# Reviewing a minibinder against a putative Vibrio choline kinase

A phenylalanine on a helix of the target, met by both greasy and charged binder side chains, is the landmark of this site. The target is a putative choline kinase involved in LPS biosynthesis, from Vibrio, and the sequence may cover only one domain. The binder has 85 residues. All structures and binding outcomes here come from computation, and none from measurement.

Target sequence: MGWQEALQLDNSLNSLSDYFDSPPEQMELLSGGLSNRCWKISQDECHYVWRPVSKSTLSFGISRANEFHLLNALNNYSFSPNPVLLNESGLLVKWIEGEPVQDQISQDELLHILASVHKVKINDKPIQKLLFSEKVDHYWMQIKPEFKTESLERLYKKHREPLYLAETDRTLCHFDLGAYNLIRTDQGLGVIDWEYSAIGDPRMDLAMTIEVSDLNPEVAVAMYCQFRGIGFDAMEEWQEGVKGWLPKIRLLGLLWYLLGHQLWGTSLYKERAEELQDQLMKIRS

Starting binder: MSSSSNEVPLSTLAALALLLARRAGLTEDDIGYDINDDDFDKYTVEQVEEILNKAWNAFDDEQKEEFAELYKEIKKQLKIEKKKQ

Predicted structure:
């Protein structure tokens, strides 16, 4: 669609009027954004993604400023989008040229790119740390009382605390790395959608990738550890850490789906939340 | 989807078999290999299968229930590795 039509659909685009010397040639609304819809913008054979701030980004604790600083820290690596600008209305990044992976990836490739993310050197960069209990509580406080049954409240109290991790063991984490966020490029895999990314527990990040990709946890951890160069004694600790993270990330996902259902009325999100609750109710330890 | 991405390197299978042997409480004398060995590239398919079978046979009923899915996956992957020989 044209620039003027897009402005009528999304007022955040007005903040870009001074960046482009003339109205962009083509605007395309991208599907599948968690918190709000993103735009593909085409101008002079250059392509961009506009990632706006919205009520949804605030509800899910998404910071475009943190995403911008994180992407700047990744400038020397080839797998992430290049940031262009940040303003009060959103974040503009360059488009990654390539083919979406979708469901066509081996667990070898998936775990190898995840391990590569965790190996990124985090110098004195202003990247936020994930505070897991605060993230869970931020979702929980927004859930309507009608959804806070006794059984859900027990799950929340049981699983809201993180596992222990020493500060020196924290890494850059994507926290949403599945096949749906991967692009095949001429230079390898590109990784998109860094809006949940933070400095955190790489065992949690691995657990999330295992969950969304339906991998065998023990096999996935063993493969991941070989890519990270983690020795056998440490691998056994990783097996226990990932196992311990699985119910906690399921709780986070449950609350995410309930909050999404509240915001958009999506019956599929309520169904996904119920599925995760059923899985958690089967865990006896 | 997960079935299309199912190949696992033999070195990974060796690491998992040794992990299961540790969980079974087996020693070097029980399996014939260093239980703490982290050079996983040196093992053959036959050696990995031997370690796995010894661990599985040493498991009690509770452990067999706990590790049943992993055991099946390793056995499946070892069959794939044998066909490559």
């Amino acid at each position: 669609m044209g620039w003027q039509e897009a402005l009528q659909l999304d007022n955040s685009l007005n903040s870009l009027s001074d960046y482009f010397d003339s109205p962009p040639e083509q605007m395309e609304l991208l599907s599948g954004g968690l918190s709000n819809r993103c735009w593909k913008i085409s101008q002079d054979e250059c392509h961009y993604v506009w990632r706006p701030v919205s009520k949804s980004t605030l509800s899910f604790g998404i910071s475009r400023a943190n995403e911008f600083h994180l992407l700047n820290a990744l400038n020397n690596y080839s797998f992430s989008p290049n940031p262009v600008l940040l303003n009060e209305s959103g974040l503009l990044v360059k488009w990654i040229e390539g083919e979406p992976v979708q469901d066509q990836i081996s667990q070898d490739e998936l775990l190898h790119i995840l391990a590569s993310v965790h190996k990124v050197k985090i110098n004195d960069k202003p990247i936020q740390k994930l505070l897991f209990s605060e993230k869970v509580d931020h979702y929980w406080m927004q859930i309507k009382p009608e959804f806070k049954t006794e059984s859900l409240e027990r799950l929340y109290k049981k699983h809201r605390e993180p596992l222990y991790l020493a500060e020196t063991d924290r890494t850059l984490c994507h926290f949403d790395l599945g096949a749906y966020n991967l692009i095949r490029t001429d230079q390898g895999l590109g990784v998109i959608d860094w809006e949940y990314s933070a400095i955190g527990d790489p065992r949690m990040d691995l657990a999330m990738t295992i969950e969304v990709s339906d991998l065998n946890p023990e096999v996935a951890v063993a493969m991941y550890c070989q890519f990270r160069g983690i020795g056998f004694d440490a691998m056994e600790e990783w097996q226990e850490g990932v196992k311990g993270w699985l119910p906690k990330i399921r709780l986070l996902g449950l609350l995410w789906y309930l909050l999404g259902h509240q915001l958009w009325g999506t019956s599929l999100y309520k169904e996904r939340a119920e599925e995760l609750q059923d899985q958690l109710m089967k865990i006896r330890s | 989807m997960s079935s299309s991405s199912n190949e696992v390197p033999l070195s990974t299978l060796a690491a998992l078999a040794l992990l299961l042997a540790r969980r079974a409480g087996l020693t070097e004398d029980d399996i014939g290999y260093d239980i703490n060995d982290d050079d996983f590239d040196k093992y053959t398919v036959e050696q990995v299968e031997e370690i796995l079978n010894k661990a599985w046979n040493a498991f009690d009923d509770e452990q067999k229930e706990e590790f049943a899915e992993l055991y099946k996956e390793i056995k499946k992957q070892l069959k794939i590795e044998k066909k490559k020989q």

The landmark is target Phe232, which binder Leu18, Leu19, Arg22 and Phe40 all touch. The binder's first helix also lays Thr12 and Leu16 along the target helix running from Glu218 to Gln226, while its Arg22 and Arg23 pair with acidic target residues. From the binder's third helix, Glu66 reaches target Lys243.

Every mutation is in the binder. Each candidate is compared with the parent sequence, meaning the best design up to that point.

## Ser2Lys

Against the target, Ser2Lys is predicted to perform on par with the parent sequence. Position 2 lies in the binder's N-terminal loop, where neither serine nor lysine makes a lasting contact with the target. The added charge apparently finds no partner, and Ser2 stays.

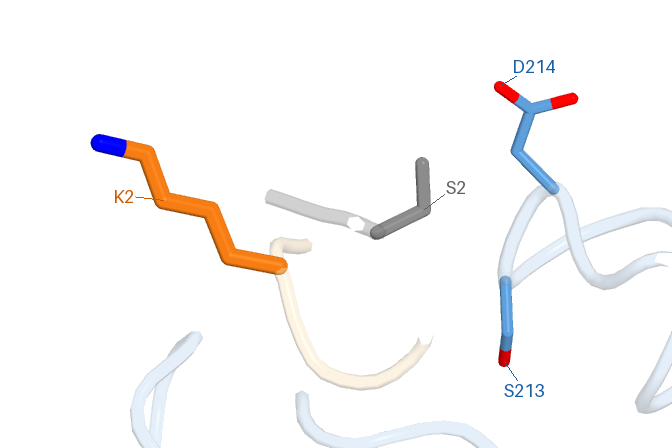
Ser2Lys near target Ser213 and Asp214, with the old side chain in gray, the new one in orange and target residues in blue. Throughout, dashed lines are the polar contacts of just the one model drawn; the discussion ignores those that don't recur across predictions.

## Leu16Trp

With Leu16Trp, the binder is predicted to hold the target far more loosely. Leu16, in the first helix, rests against target Glu218, Val219 and Ala222, whereas the tryptophan candidate yields no reliable bound structure. The likely reason is size, since a rigid indole needs more room than leucine where two helices meet closely. Leu16 is retained.

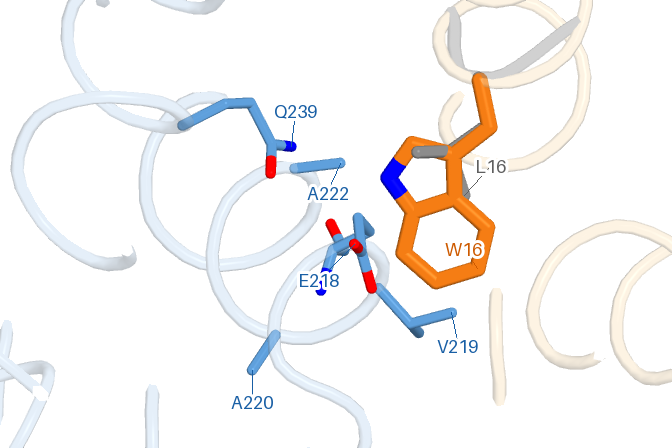
Leu16Trp overlaid on the parent's pose, with target Glu218, Val219, Ala222 and Gln239.

## Ser11Asn

When Ser11Asn is introduced, the modelled complex is about as tight as before. This first-helix position only grazes target Gln226, with either serine or asparagine. One small polar group seems as good as the other at the rim, so the parent sequence stands.

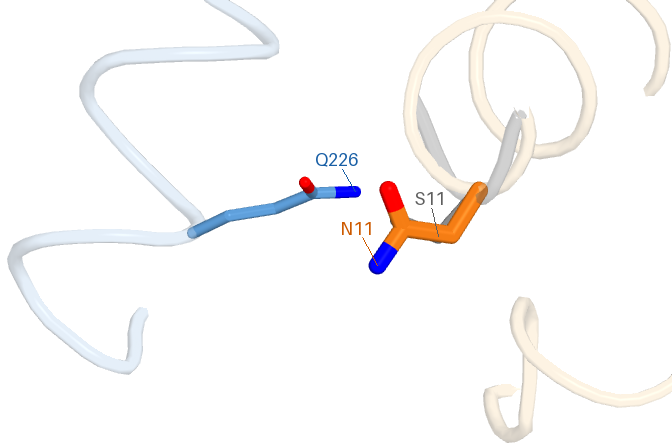
Ser11Asn beside target Gln226.

## Leu19Trp

Leu19Trp is predicted to benefit binding. Leu19, in the first helix, lies against target Phe232, Met235, Glu236 and Gln239. Tryptophan keeps the packing with Phe232, Met235 and Gln239, extends to Glu218 and forms a hydrogen bond with Glu236. Binder Arg22 loses its salt bridge to that same glutamate.

The indole offers both a broad nonpolar face and an NH donor, which plausibly suits a hydrophobic patch edged with acids and outweighs the lost ion pair. Trp19 enters the parent sequence.

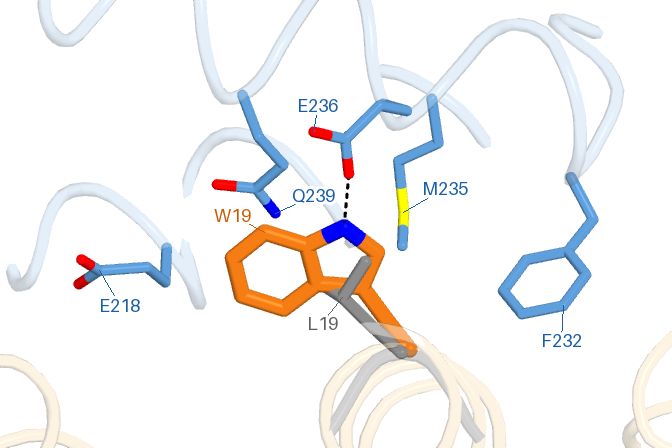
Leu19Trp among target Glu218, Phe232, Met235, Glu236 and Gln239.

## Ser5Asp

Ser5Asp behaves in the model as a binder roughly equivalent to the parent sequence. Both side chains sit against target Ser106 from the N-terminal loop. Binder Val8 picks up a contact with target Met223, but the aspartate forms no new polar bond, and the mutation is not kept.

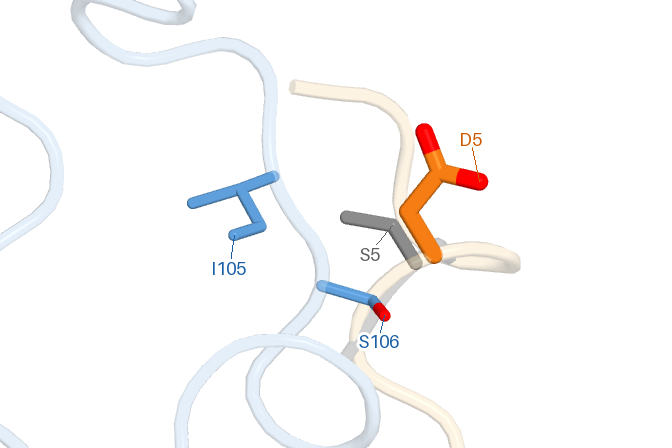
Ser5Asp next to target Ile105 and Ser106.

## Arg22Glu, Arg23Gln, Phe40Tyr and Glu66Gln

The candidate combining Arg22Glu, Arg23Gln, Phe40Tyr and Glu66Gln is predicted to perform far worse than the parent sequence. In the parent, binder Arg22 pairs with target Asp233, Arg23 with Glu236 and Glu240, and Glu66 with Lys243. Arg22 and the loop residue Phe40 also lean on target Phe232.

The candidate has no dependable pose. Neutralizing or reversing all these charges is a plausible cause, though the mutations cannot be judged separately. None is kept.

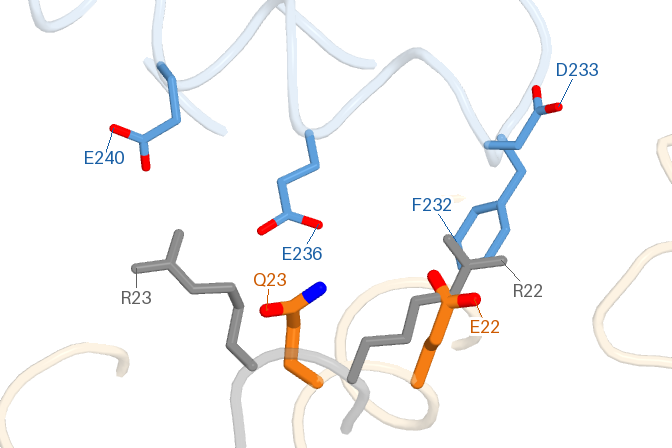
Arg22Glu and Arg23Gln with target Phe232, Asp233, Glu236 and Glu240.

## Glu66Phe

Glu66Phe is expected to loosen the binder's hold on the target. The third-helix glutamate forms a salt bridge with target Lys243, which phenylalanine can only rest against. Elsewhere, binder Val8 gains contact with target Met223, and Ser11 gains a backbone hydrogen bond to target Gln226. These apparently do not repay the lost charge pairing, and Glu66 remains.

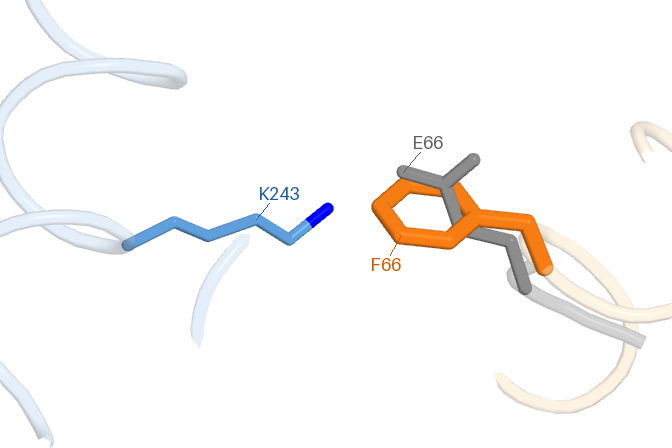
Glu66Phe beside target Lys243.

## Ser11Glu, Thr12Val, Arg22Val and Leu70His

When Ser11Glu, Thr12Val, Arg22Val and Leu70His are introduced together, the predicted complex is much weaker. The model cannot place this candidate with confidence.

Ser11 is marginal in the parent, but Thr12 touches target Ala222 and Met223 and hydrogen bonds to Gln226, while Leu70, in the third helix, meets target Glu218. Valine at binder position 22 cannot reproduce the salt bridge to target Asp233. That loss may matter, but nothing isolates it, and the set is dropped.

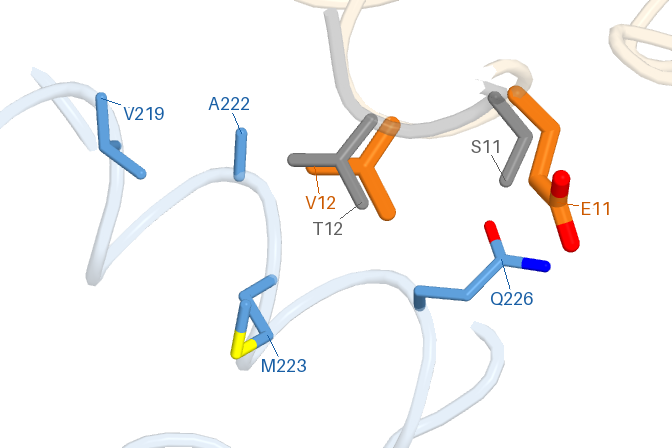
Thr12Val and Ser11Glu with target Val219, Ala222, Met223 and Gln226.

## Leu18Thr

Leu18Thr is predicted to be about neutral for binding. The smaller, more polar threonine still touches target Phe232 from the first helix, suggesting that this side of the ring does not need a full leucine. With no clear gain, Leu18 stays.

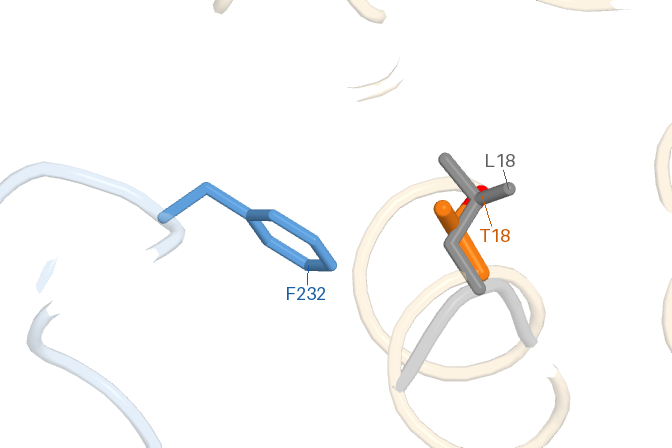
Leu18Thr against target Phe232.

## Asn6His, Thr12Glu, Leu18Asn and Phe40Trp

The candidate with Asn6His, Thr12Glu, Leu18Asn and Phe40Trp is modelled as a severely compromised binder. In the parent, the loop residue Asn6 makes a backbone hydrogen bond to target Gln107, Thr12 faces target Ala222, Met223 and Gln226, and Leu18 and Phe40 flank target Phe232.

No trustworthy pose emerges. A charge against the largely nonpolar Ala222 and Met223 could be costly, as could reshaping the surroundings of Phe232, but the causes are entangled. The parent sequence is unchanged.

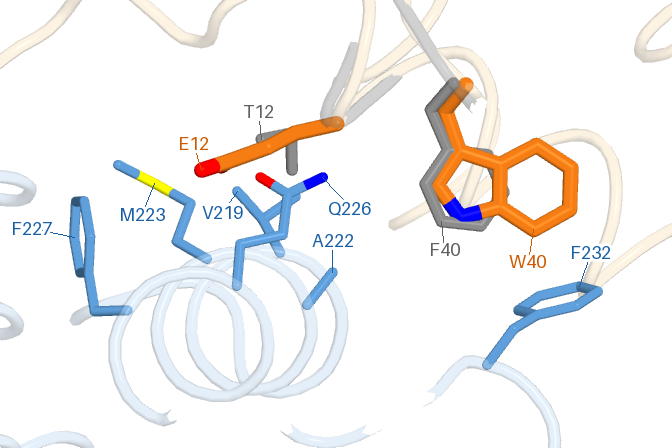
Thr12Glu and Phe40Trp overlaid on the parent's pose, with target Ala222, Met223, Gln226 and Phe232.

## Val45Pro

Against the target, Val45Pro is predicted to outperform the parent sequence. Neither residue at this second-helix position has a steady target contact, so the interface does not explain the gain. Proline restricts the backbone and might steady the binder's fold, but that is conjecture. Pro45 is carried forward alongside Trp19.

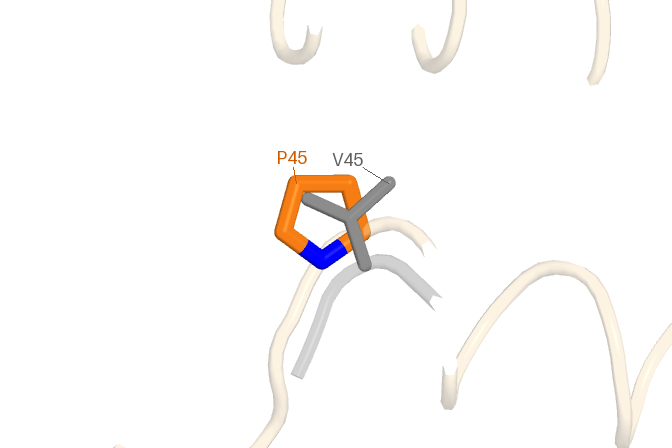
Val45Pro, with no target residue close enough to draw.

## Glu81Gln

With Glu81Gln, the binder is expected to hold the target about as the parent sequence does. Position 81, late in the third helix, stays clear of the interface with or without its charge. The mutation is not adopted.

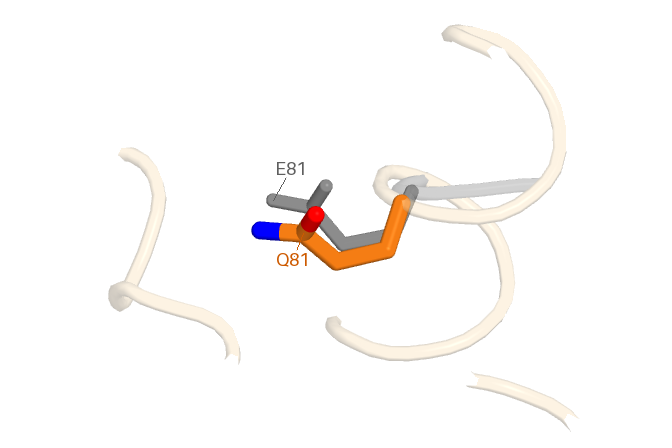
Glu81Gln, with no target residue within drawing range.

## Trp19Leu, Pro45Val, Asn57Asp and Ile80Lys

When Trp19Leu, Pro45Val, Asn57Asp and Ile80Lys are introduced, the computed complex is much weaker. Leucine at position 19 still meets target Phe232, Glu236 and Gln239, but the contacts with Glu218 and Met235 and the hydrogen bond to Glu236 disappear. Binder Arg22 regains its salt bridge to Glu236.

Positions 45, 57 and 80 make no steady target contact before or after. The drop fits the undoing of two earlier gains, although Asn57Asp and Ile80Lys may contribute. Trp19 and Pro45 stay.

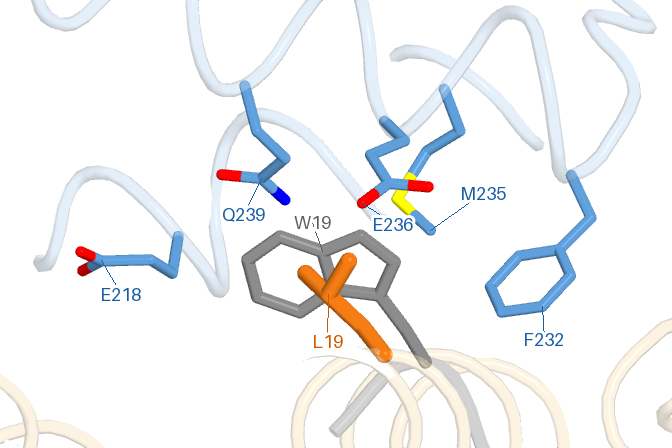
Trp19Leu among target Glu218, Phe232, Met235, Glu236 and Gln239.

## Ser5Lys, Thr12Ile, Glu28Lys and Asp38Ser

Together, Ser5Lys, Thr12Ile, Glu28Lys and Asp38Ser are predicted to benefit binding. Lys5 keeps serine's contact with target Ser106 and adds a hydrogen bond to the backbone of Asp103, plus a backbone-to-backbone bond with Gln107. Ile12 gives up threonine's hydrogen bond to target Gln226 and instead nestles against Ala222, Met223 and Gln226.

In the binder's loops, position 28 remains out of contact, and Ser38 loses aspartate's faint brush with target Phe232. A better anchored N-terminus, fuller nonpolar packing and less negative charge facing an acidic site could each help, but none can be credited alone. All four mutations join the parent sequence.

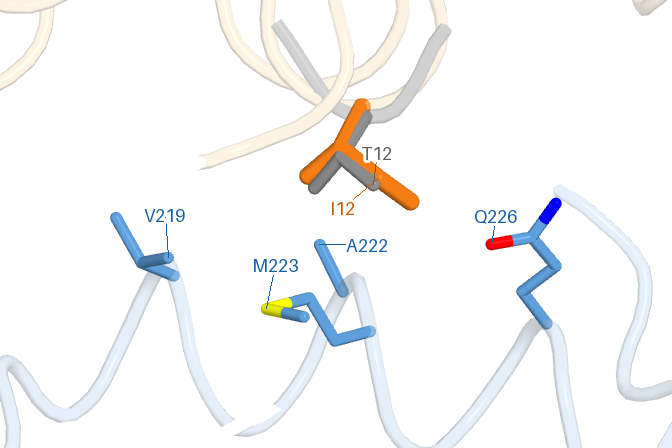
Thr12Ile with target Val219, Ala222, Met223 and Gln226.

## Arg23Glu

Arg23Glu behaves in the model as a poorer binder. Arginine in the first helix bridges target Glu236 and Glu240, whereas glutamate puts a like charge near Glu240. Binder Trp19 also trades its hydrogen bond to Glu236 for simple packing, and Leu18 loses touch with target Phe232. Repulsion probably unsettles the neighboring contacts as well, and Arg23 is retained.

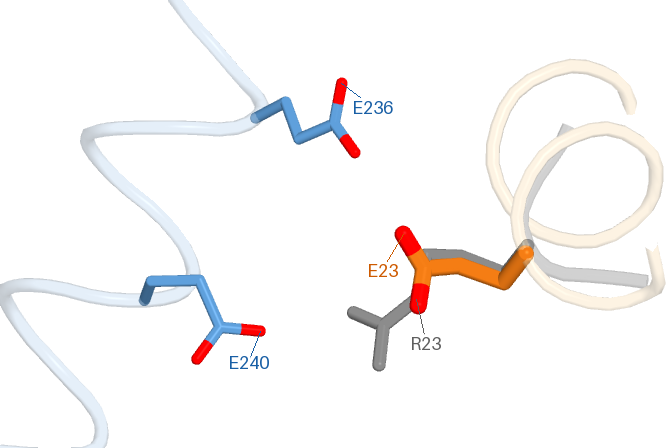
Arg23Glu facing target Glu236 and Glu240.

## Lys5Val, Pro9Leu, Ile12Arg and Glu66His

The candidate carrying Lys5Val, Pro9Leu, Ile12Arg and Glu66His is predicted to perform far worse than the parent sequence. No bound arrangement is modelled with confidence.

Valine lacks the long, amine-tipped side chain of Lys5, which sits by the target loop around Asp103. Pro9 only skims target Met223. Arginine brings bulk and charge to where Ile12 fits against target Ala222 and Met223, and histidine removes the acid paired with target Lys243. Any of these might contribute, and none is kept.

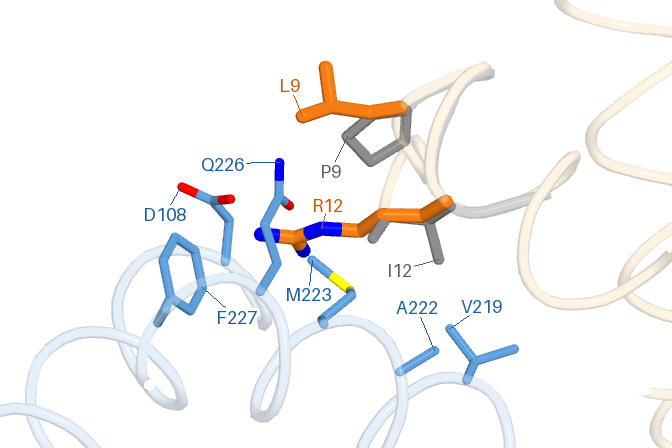
Ile12Arg and Pro9Leu overlaid on the parent's pose, with target Val219, Ala222, Met223 and Gln226.

## What this target wants from a binder

The best design carries Ser5Lys, Thr12Ile, Leu19Trp, Glu28Lys, Asp38Ser and Val45Pro. It is predicted to bind far better than the starting binder, with a confidently modelled interface.

Final binder: MSSSKNEVPLSILAALALWLARRAGLTKDDIGYDINDSDFDKYTPEQVEEILNKAWNAFDDEQKEEFAELYKEIKKQLKIEKKKQ

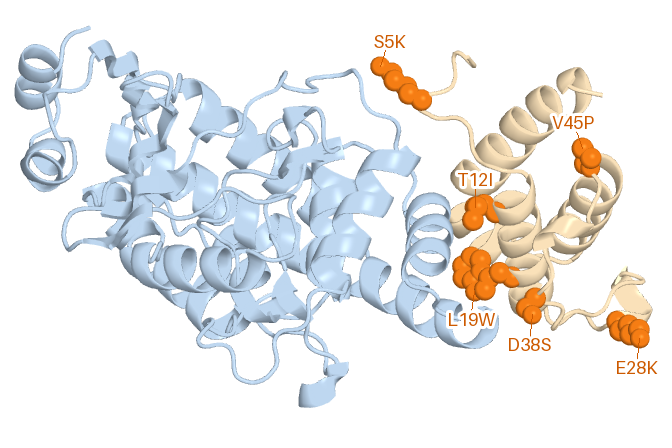
The whole final complex, with the target in pale blue, the binder in pale orange and side chains that differ from the start as orange spheres.

The predictions favor a first helix whose side chains match the space available. Binder position 19 prefers tryptophan, which covers target Phe232 and Met235 and hydrogen bonds to Glu236, while position 16 prefers leucine against target Val219 and Ala222. Leu18, Arg22 and Phe40 complete the contact with Phe232, though position 18 tolerates threonine. Val8 and Leu70 add packing with target Val219 and Glu218, respectively.

They also favor complementary charges, with binder Arg23 facing target Glu236 and Glu240, and binder Glu66 facing target Lys243. Arg22 pairs with target Asp233 but is never tested alone. Lys5 and Ile12 are supported only as part of a group of mutations, and Pro45 helps for reasons the contacts leave unexplained.

The models argue against tryptophan at binder position 16, an acid at 23 and phenylalanine in place of the acid at 66. More tentatively, they discourage a charge at position 12 and removing the arginine at 22.